# A nanobody on the helices and loops of a Bacillota nucleotidase

The surface this nanobody covers is part helix and part loop, with acidic side chains scattered among aromatic and other nonpolar ones. It belongs to a nucleotidase from Bacillota, and the sequence shown may be just one domain of that protein. All the structures and binding outcomes here come from computation, and none has been measured.

Target sequence: MNIGLDVDGVLVDVRTFQLREGKKYFEKKFGISIKNPDMFEVQDVFECTKKQREAFWIKYIWKYCLKEPMTQDAAEVVNKLRKEGHKVIIITSRVHTTESGITGKLFRWMLKHWLKKNQLTYDDIIFCEEKGSGVDKLRVCRENNIDVMVDDSPENLYEIRGVKKVICYTAAWNQECHEFDDCRVKNFKELYDVIHYQ

Starting nanobody: QVKLQESGGGLVQPGESLTLSCAVSVRLSDIDVAGWYRQAPGKQREMVASITIHGTTFYLDSVKGRFTVSRDNTKNTVKLQMNSLKPEDTAIYYCNAVNYAGRPVTSYWGQGTQVTVSS

Residues are numbered sequentially along each chain, not by an antibody scheme. Every edit is in the nanobody, whose three binding loops are CDR1, CDR2 and CDR3. Each trial is compared with the reference, the best design so far, which at first is the starting nanobody.

## The CDRs along the helical face

What happens with S50G+N96F, one edit in CDR2 and one in CDR3?

Prediction: the variant binds far worse. In the reference, S50 hydrogen-bonds to the target's R161, and N96 just grazes the target's E179. Glycine removes the hydroxyl, while phenylalanine brings a bulky nonpolar ring near an acid. Either could be costly, but the variant has no reliable modelled placement in which to check.

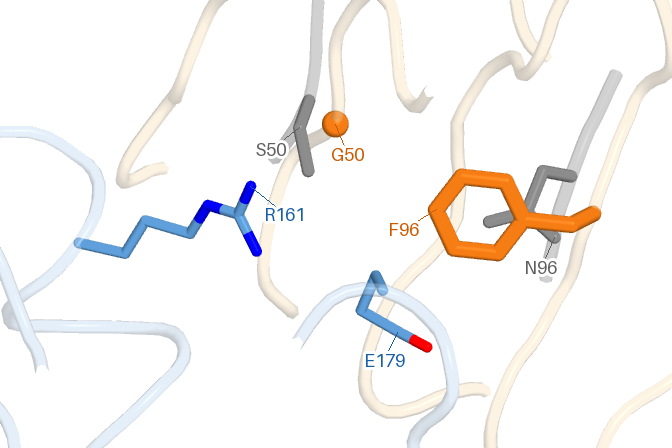
S50G+N96F beside the target's R161 and E179, with old side chains gray, new ones orange and target residues blue. Each close-up shows one of several predicted models, with close polar atoms joined by dashes; the text goes by what most predictions agree on, which may be fewer bonds.

How does H54F+Y100G fare, with a new ring in CDR2 and a glycine in CDR3?

Prediction: it is a much poorer predicted binder, with no dependable docked structure. The binder's H54 rests against the target's V135 and E159, and Y100 spreads across the target's P154, E155 and Y158. Glycine gives up that whole surface, a plausible cause of the loss. Phenylalanine also lacks the histidine nitrogens that suit an acidic neighbour.

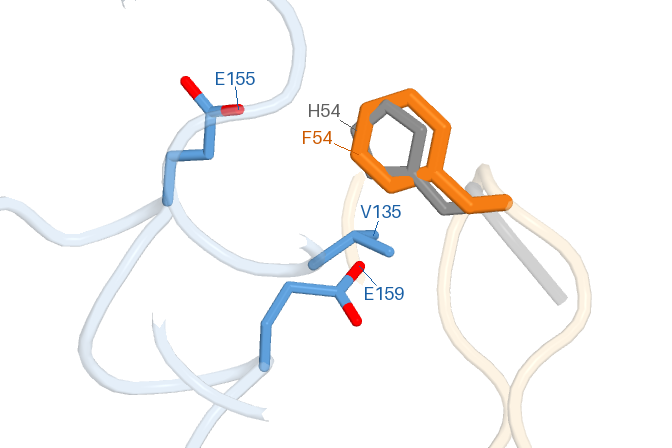
H54F laid onto the reference's pose, with the target's V135, E155 and E159.

What of T52A+R103L, which makes two polar positions nonpolar?

Prediction: binding is far worse. T52 in CDR2 both leans on the target's E159 and hydrogen-bonds to it, a bond alanine's side chain cannot make. R103 in CDR3 only brushes the target's M39, though leucine also removes a positive charge near an acidic surface. The variant's position on the target is uncertain, and the two effects cannot be separated.

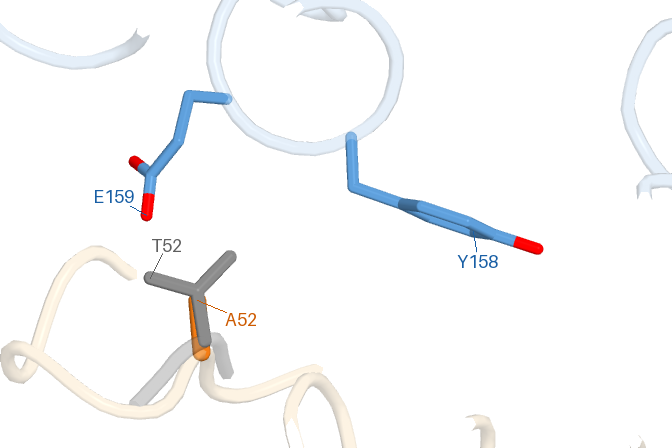
T52A laid onto the reference's pose, near the target's Y158 and E159.

Does isoleucine suit CDR1 and CDR2, as in V33I+T56I?

Prediction: this pair is expected to bind much worse, and no trustworthy complex emerges. V33 sits against the target's Y158, where an extra carbon might crowd the ring. T56 supplies another hydrogen bond to the target's E159. Isoleucine keeps threonine's branched shape but loses its hydroxyl, which may leave that acid short of a partner.

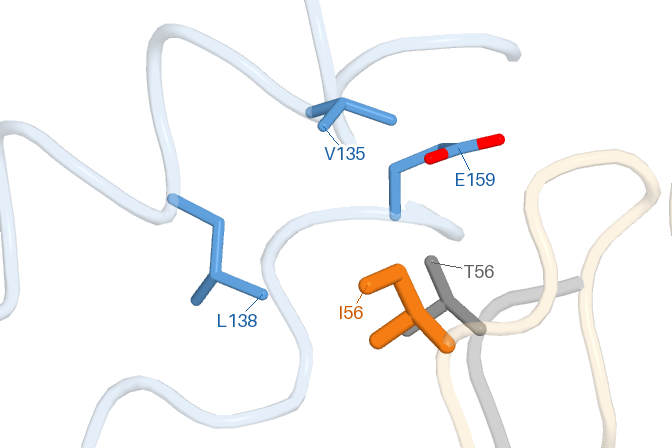
T56I with the target's V135, L138 and E159.

What do two phenylalanines in CDR3, V98F+Y100F, do?

Prediction: they make a far poorer predicted binder. Both original residues touch the target's Y158, and Y100 also covers the target's P154 and E155. Y100F removes only a hydroxyl, whereas V98F adds a whole ring beside Y158. Crowding is a reasonable guess, but without a credible binding geometry the missing hydroxyl remains a suspect too.

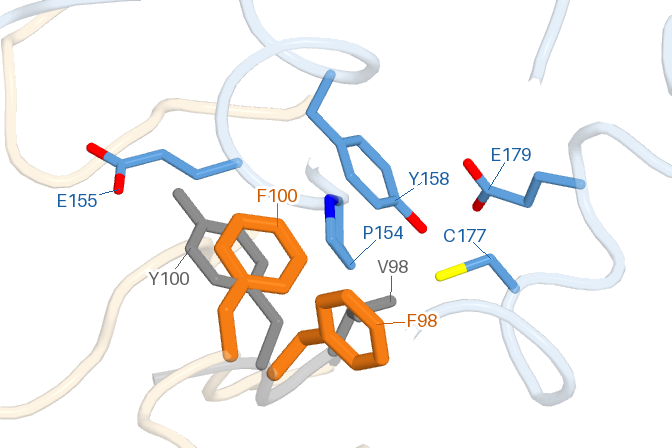
V98F+Y100F among the target's P154, E155, Y158, C177 and E179.

## The rim and centre of the contact patch

How does F58M+V105I compare, exchanging nonpolar residues in CDR2 and CDR3?

Prediction: binding is about the same, and the reference stays. F58 lies over the target's E159, R161 and G162, while the slimmer methionine keeps only R161. I105 retains valine's contacts with the target's P154, E176 and C177, and adds a hydrogen bond involving the backbone with E176. A loss and a gain may cancel, or neither may matter much.

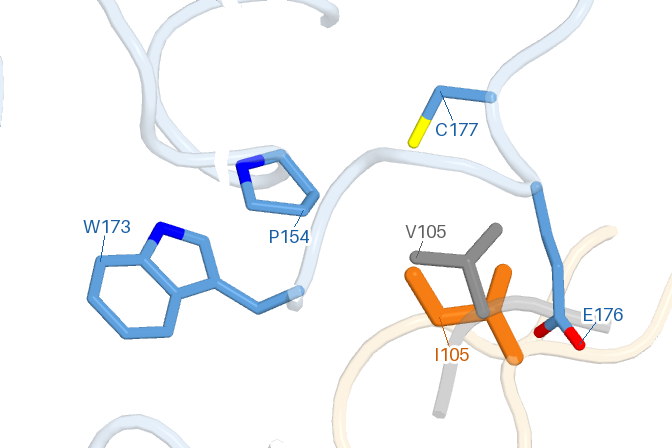
V105I beside the target's P154, W173, E176 and C177.

What follows from Y100Q+P104A, both in CDR3?

Prediction: the design binds far worse, and its placement becomes unreliable. Glutamine is polar like tyrosine, but offers no broad ring to the target's P154, E155 and Y158. P104 nestles against the target's M39 and restricts the binder's backbone, so alanine may both reduce contact and loosen the loop.

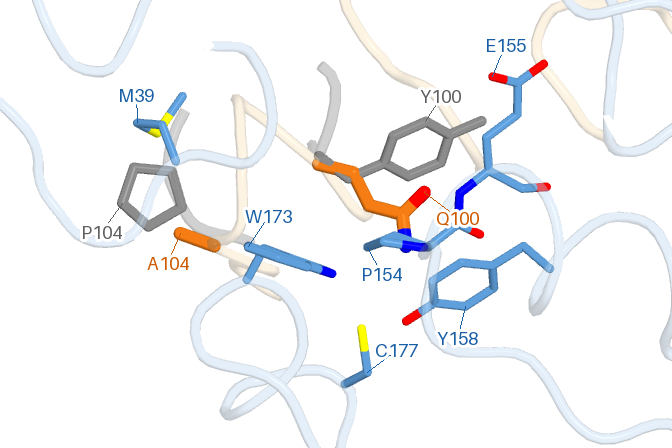
Y100Q+P104A laid onto the reference's pose, with the target's M39, P154, E155, Y158, W173 and C177.

And the aromatic pair H54Y+R103F?

Prediction: it too is a much poorer predicted binder, lacking any convincing docked arrangement. Tyrosine can donate a hydrogen bond, but it is longer than histidine and may not fit against the target's V135 and E159. Position 103, lightly touching the target's M39, again loses its charge. Both larger rings tried at position 54 accompany large losses, though neither is tested alone.

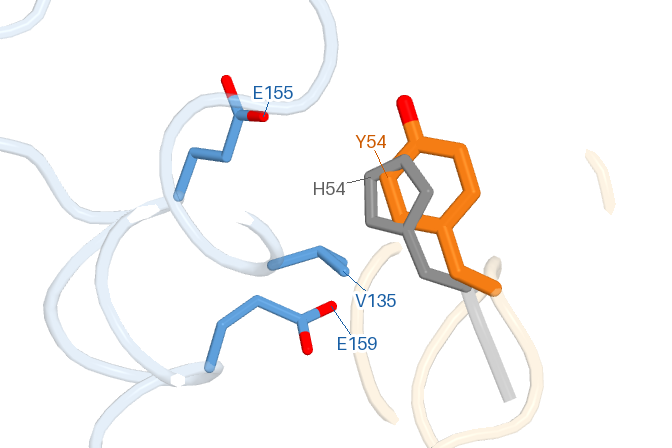
H54Y laid onto the reference's pose, near the target's V135, E155 and E159.

What if CDR2 takes two isoleucines, S50I+T56I?

Prediction: modelled binding is far worse. The hydroxyls that hydrogen-bond to the target's R161 and E159 both disappear, and the variant finds no well-defined place on the target. Covering charged groups with hydrocarbon is generally costly, because they lose water without gaining a partner. That would fit both trials containing T56I.

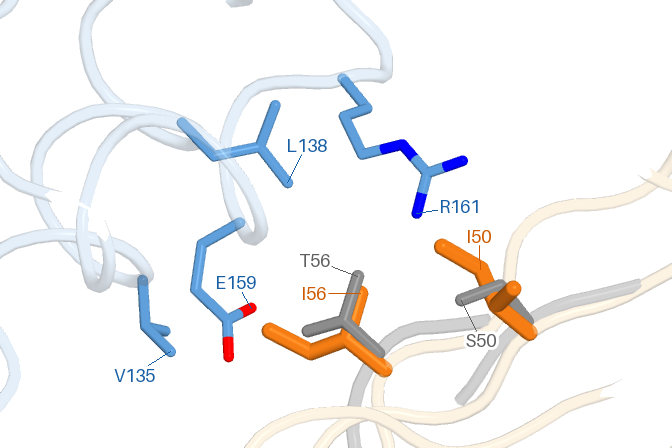
S50I+T56I laid onto the reference's pose, with the target's V135, L138, E159 and R161.

## The helix around the target's R161

What comes of F58Y+V105A, a hydroxyl added in CDR2 and a side chain trimmed in CDR3?

Prediction: this design binds better and becomes the reference. Y58 keeps the ring's contacts with the target's E159, R161 and G162, and adds hydrogen bonding to their backbone. A105 still touches the target's P154 but lets go of E176 and C177, and its backbone now hydrogen-bonds to that of the target's W173. The binder's P104 also reaches the target's D38. The smaller side chain may let CDR3 settle differently, but either edit could account for the gain.

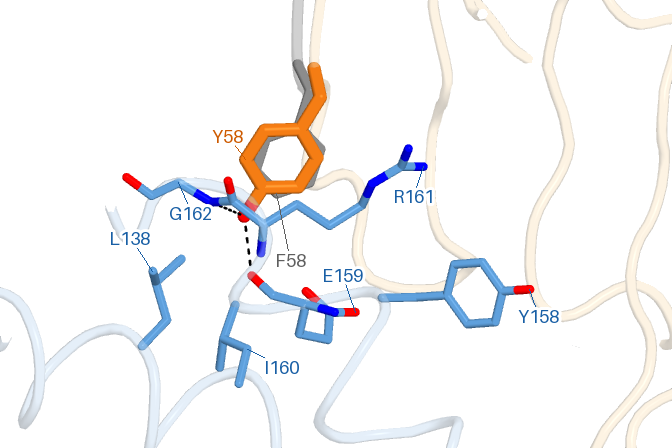
F58Y with the target's L138 and the stretch from Y158 to G162.

Starting from that design, what do the charged edits Y58R+R103E do?

Prediction: the result is a far poorer predicted binder, whose position cannot be pinned down. Arginine replaces the ring that lies along the target's E159, R161 and G162, and puts a positive charge beside R161. The binder's R103, now resting on the target's M39, turns negative near an already acidic surface. Repulsion is plausible at both sites.

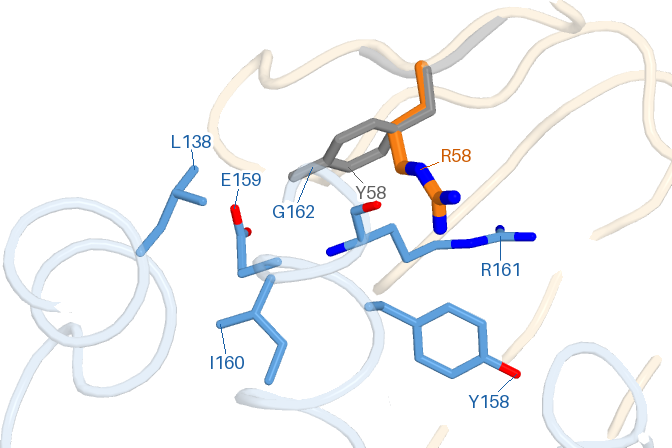
Y58R laid onto the reference's pose, with the target's L138 and Y158 through G162.

## CDR3 and the target's loops

How does CDR3 take Y100T+R103K?

Prediction: the variant binds worse. Threonine holds on to the target's P154 but loses E155 and Y158. Lysine keeps the positive charge, yet only skims the target's M39, F40 and W173, where arginine had firm contact with M39. Elsewhere, the binder's H54 gains a hydrogen bond to the target's E159 and its S107 meets the target's E176, apparently too little to compensate.

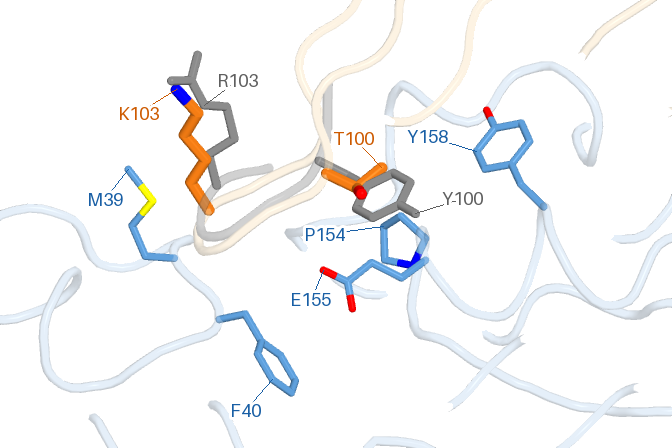
Y100T+R103K beside the target's M39, F40, P154, E155 and Y158.

What about S50V+G102H, which enlarges a small residue in each of CDR2 and CDR3?

Prediction: it is expected to bind far worse, with no reliable structure for the complex. Valine cannot reproduce the hydrogen bond from S50 to the target's R161. G102 makes only glancing contact with the target's M39 and D44, but histidine there might collide with them or resist a turn that glycine allows.

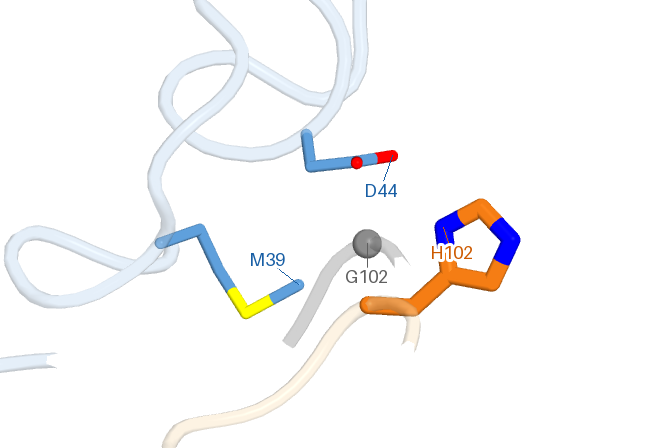
G102H near the target's M39 and D44.

What is the effect of L28I+P104L, in CDR1 and CDR3?

Prediction: it is a better predicted binder and becomes the reference. Position 28 has no lasting target contact with either residue. Proline at 104 touches the target's D38 and M39, while leucine exchanges D38 for W173, giving a nonpolar side chain two nonpolar neighbours. The binder's R103 now meets the target's F40 and S153, and its framework residue M47 reaches the target's E179. P104L is the likelier cause, although L28I could act through the shape of CDR1.

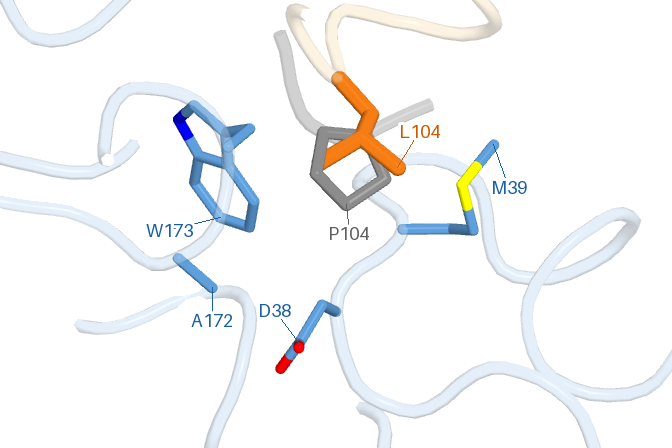
P104L among the target's D38, M39, A172 and W173.

On this new reference, what do the hydroxyls of A101S+L104T bring to CDR3?

Prediction: the design binds worse, so the edits are dropped. Serine loses alanine's faint contact with the target's M39, and the shorter, more polar threonine scarcely reaches M39 and W173. The backbone hydrogen bonds from the binder's A105 to the target's W173 and from its S107 to the target's E176 vanish, as does the contact of its M47 with the target's E179. A new hydrogen bond joins the binder's Y37 to E179. The pattern suggests that leucine helps hold the neighbouring backbone in place.

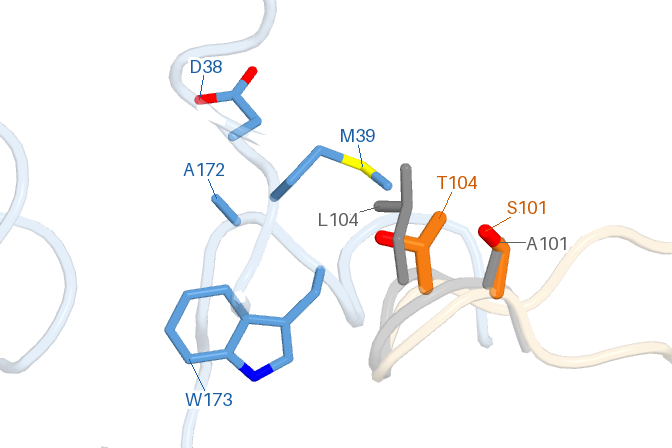
A101S+L104T with the target's D38, M39, A172 and W173.

## What this target wants

The best design overall carries L28I+F58Y+P104L+V105A and is predicted to bind far better than the starting nanobody.

Final nanobody: QVKLQESGGGLVQPGESLTLSCAVSVRISDIDVAGWYRQAPGKQREMVASITIHGTTYYLDSVKGRFTVSRDNTKNTVKLQMNSLKPEDTAIYYCNAVNYAGRLATSYWGQGTQVTVSS

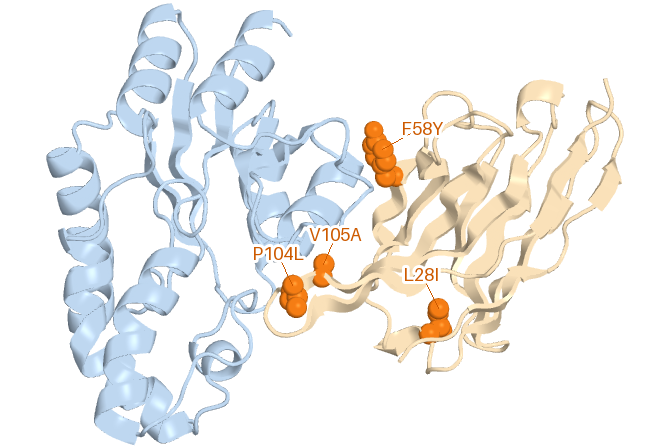
The whole final complex, with the target pale blue, the binder pale orange and side chains that differ from the start as orange spheres.

Its interface is modelled with confidence, though some details differ from earlier models. S50 now hydrogen-bonds to the target's E179, Y58 lies against the target's R161 without the earlier backbone bonds, and R103 forms a salt bridge with the target's D152. Since every trial pairs two edits, the preference at any one position is an inference.

On the helical face, the predictions favor compact V33 and V98 with a full tyrosine at 100, all gathered around the target's Y158. In CDR2 they favor small hydroxyl-bearing residues at 50, 52 and 56, the last two bonding to the target's E159, along with histidine at 54 and tyrosine at 58. At the target's loops they favor arginine at 103, leucine at 104 against the target's M39 and W173, and alanine at 105, whose backbone pairs with that of W173.

The predictions argue against stripping the CDR2 hydroxyls, replacing Y100, adding bulk at 54, 98 or 102, removing or reversing the charge at 103, and placing a short polar residue at 104.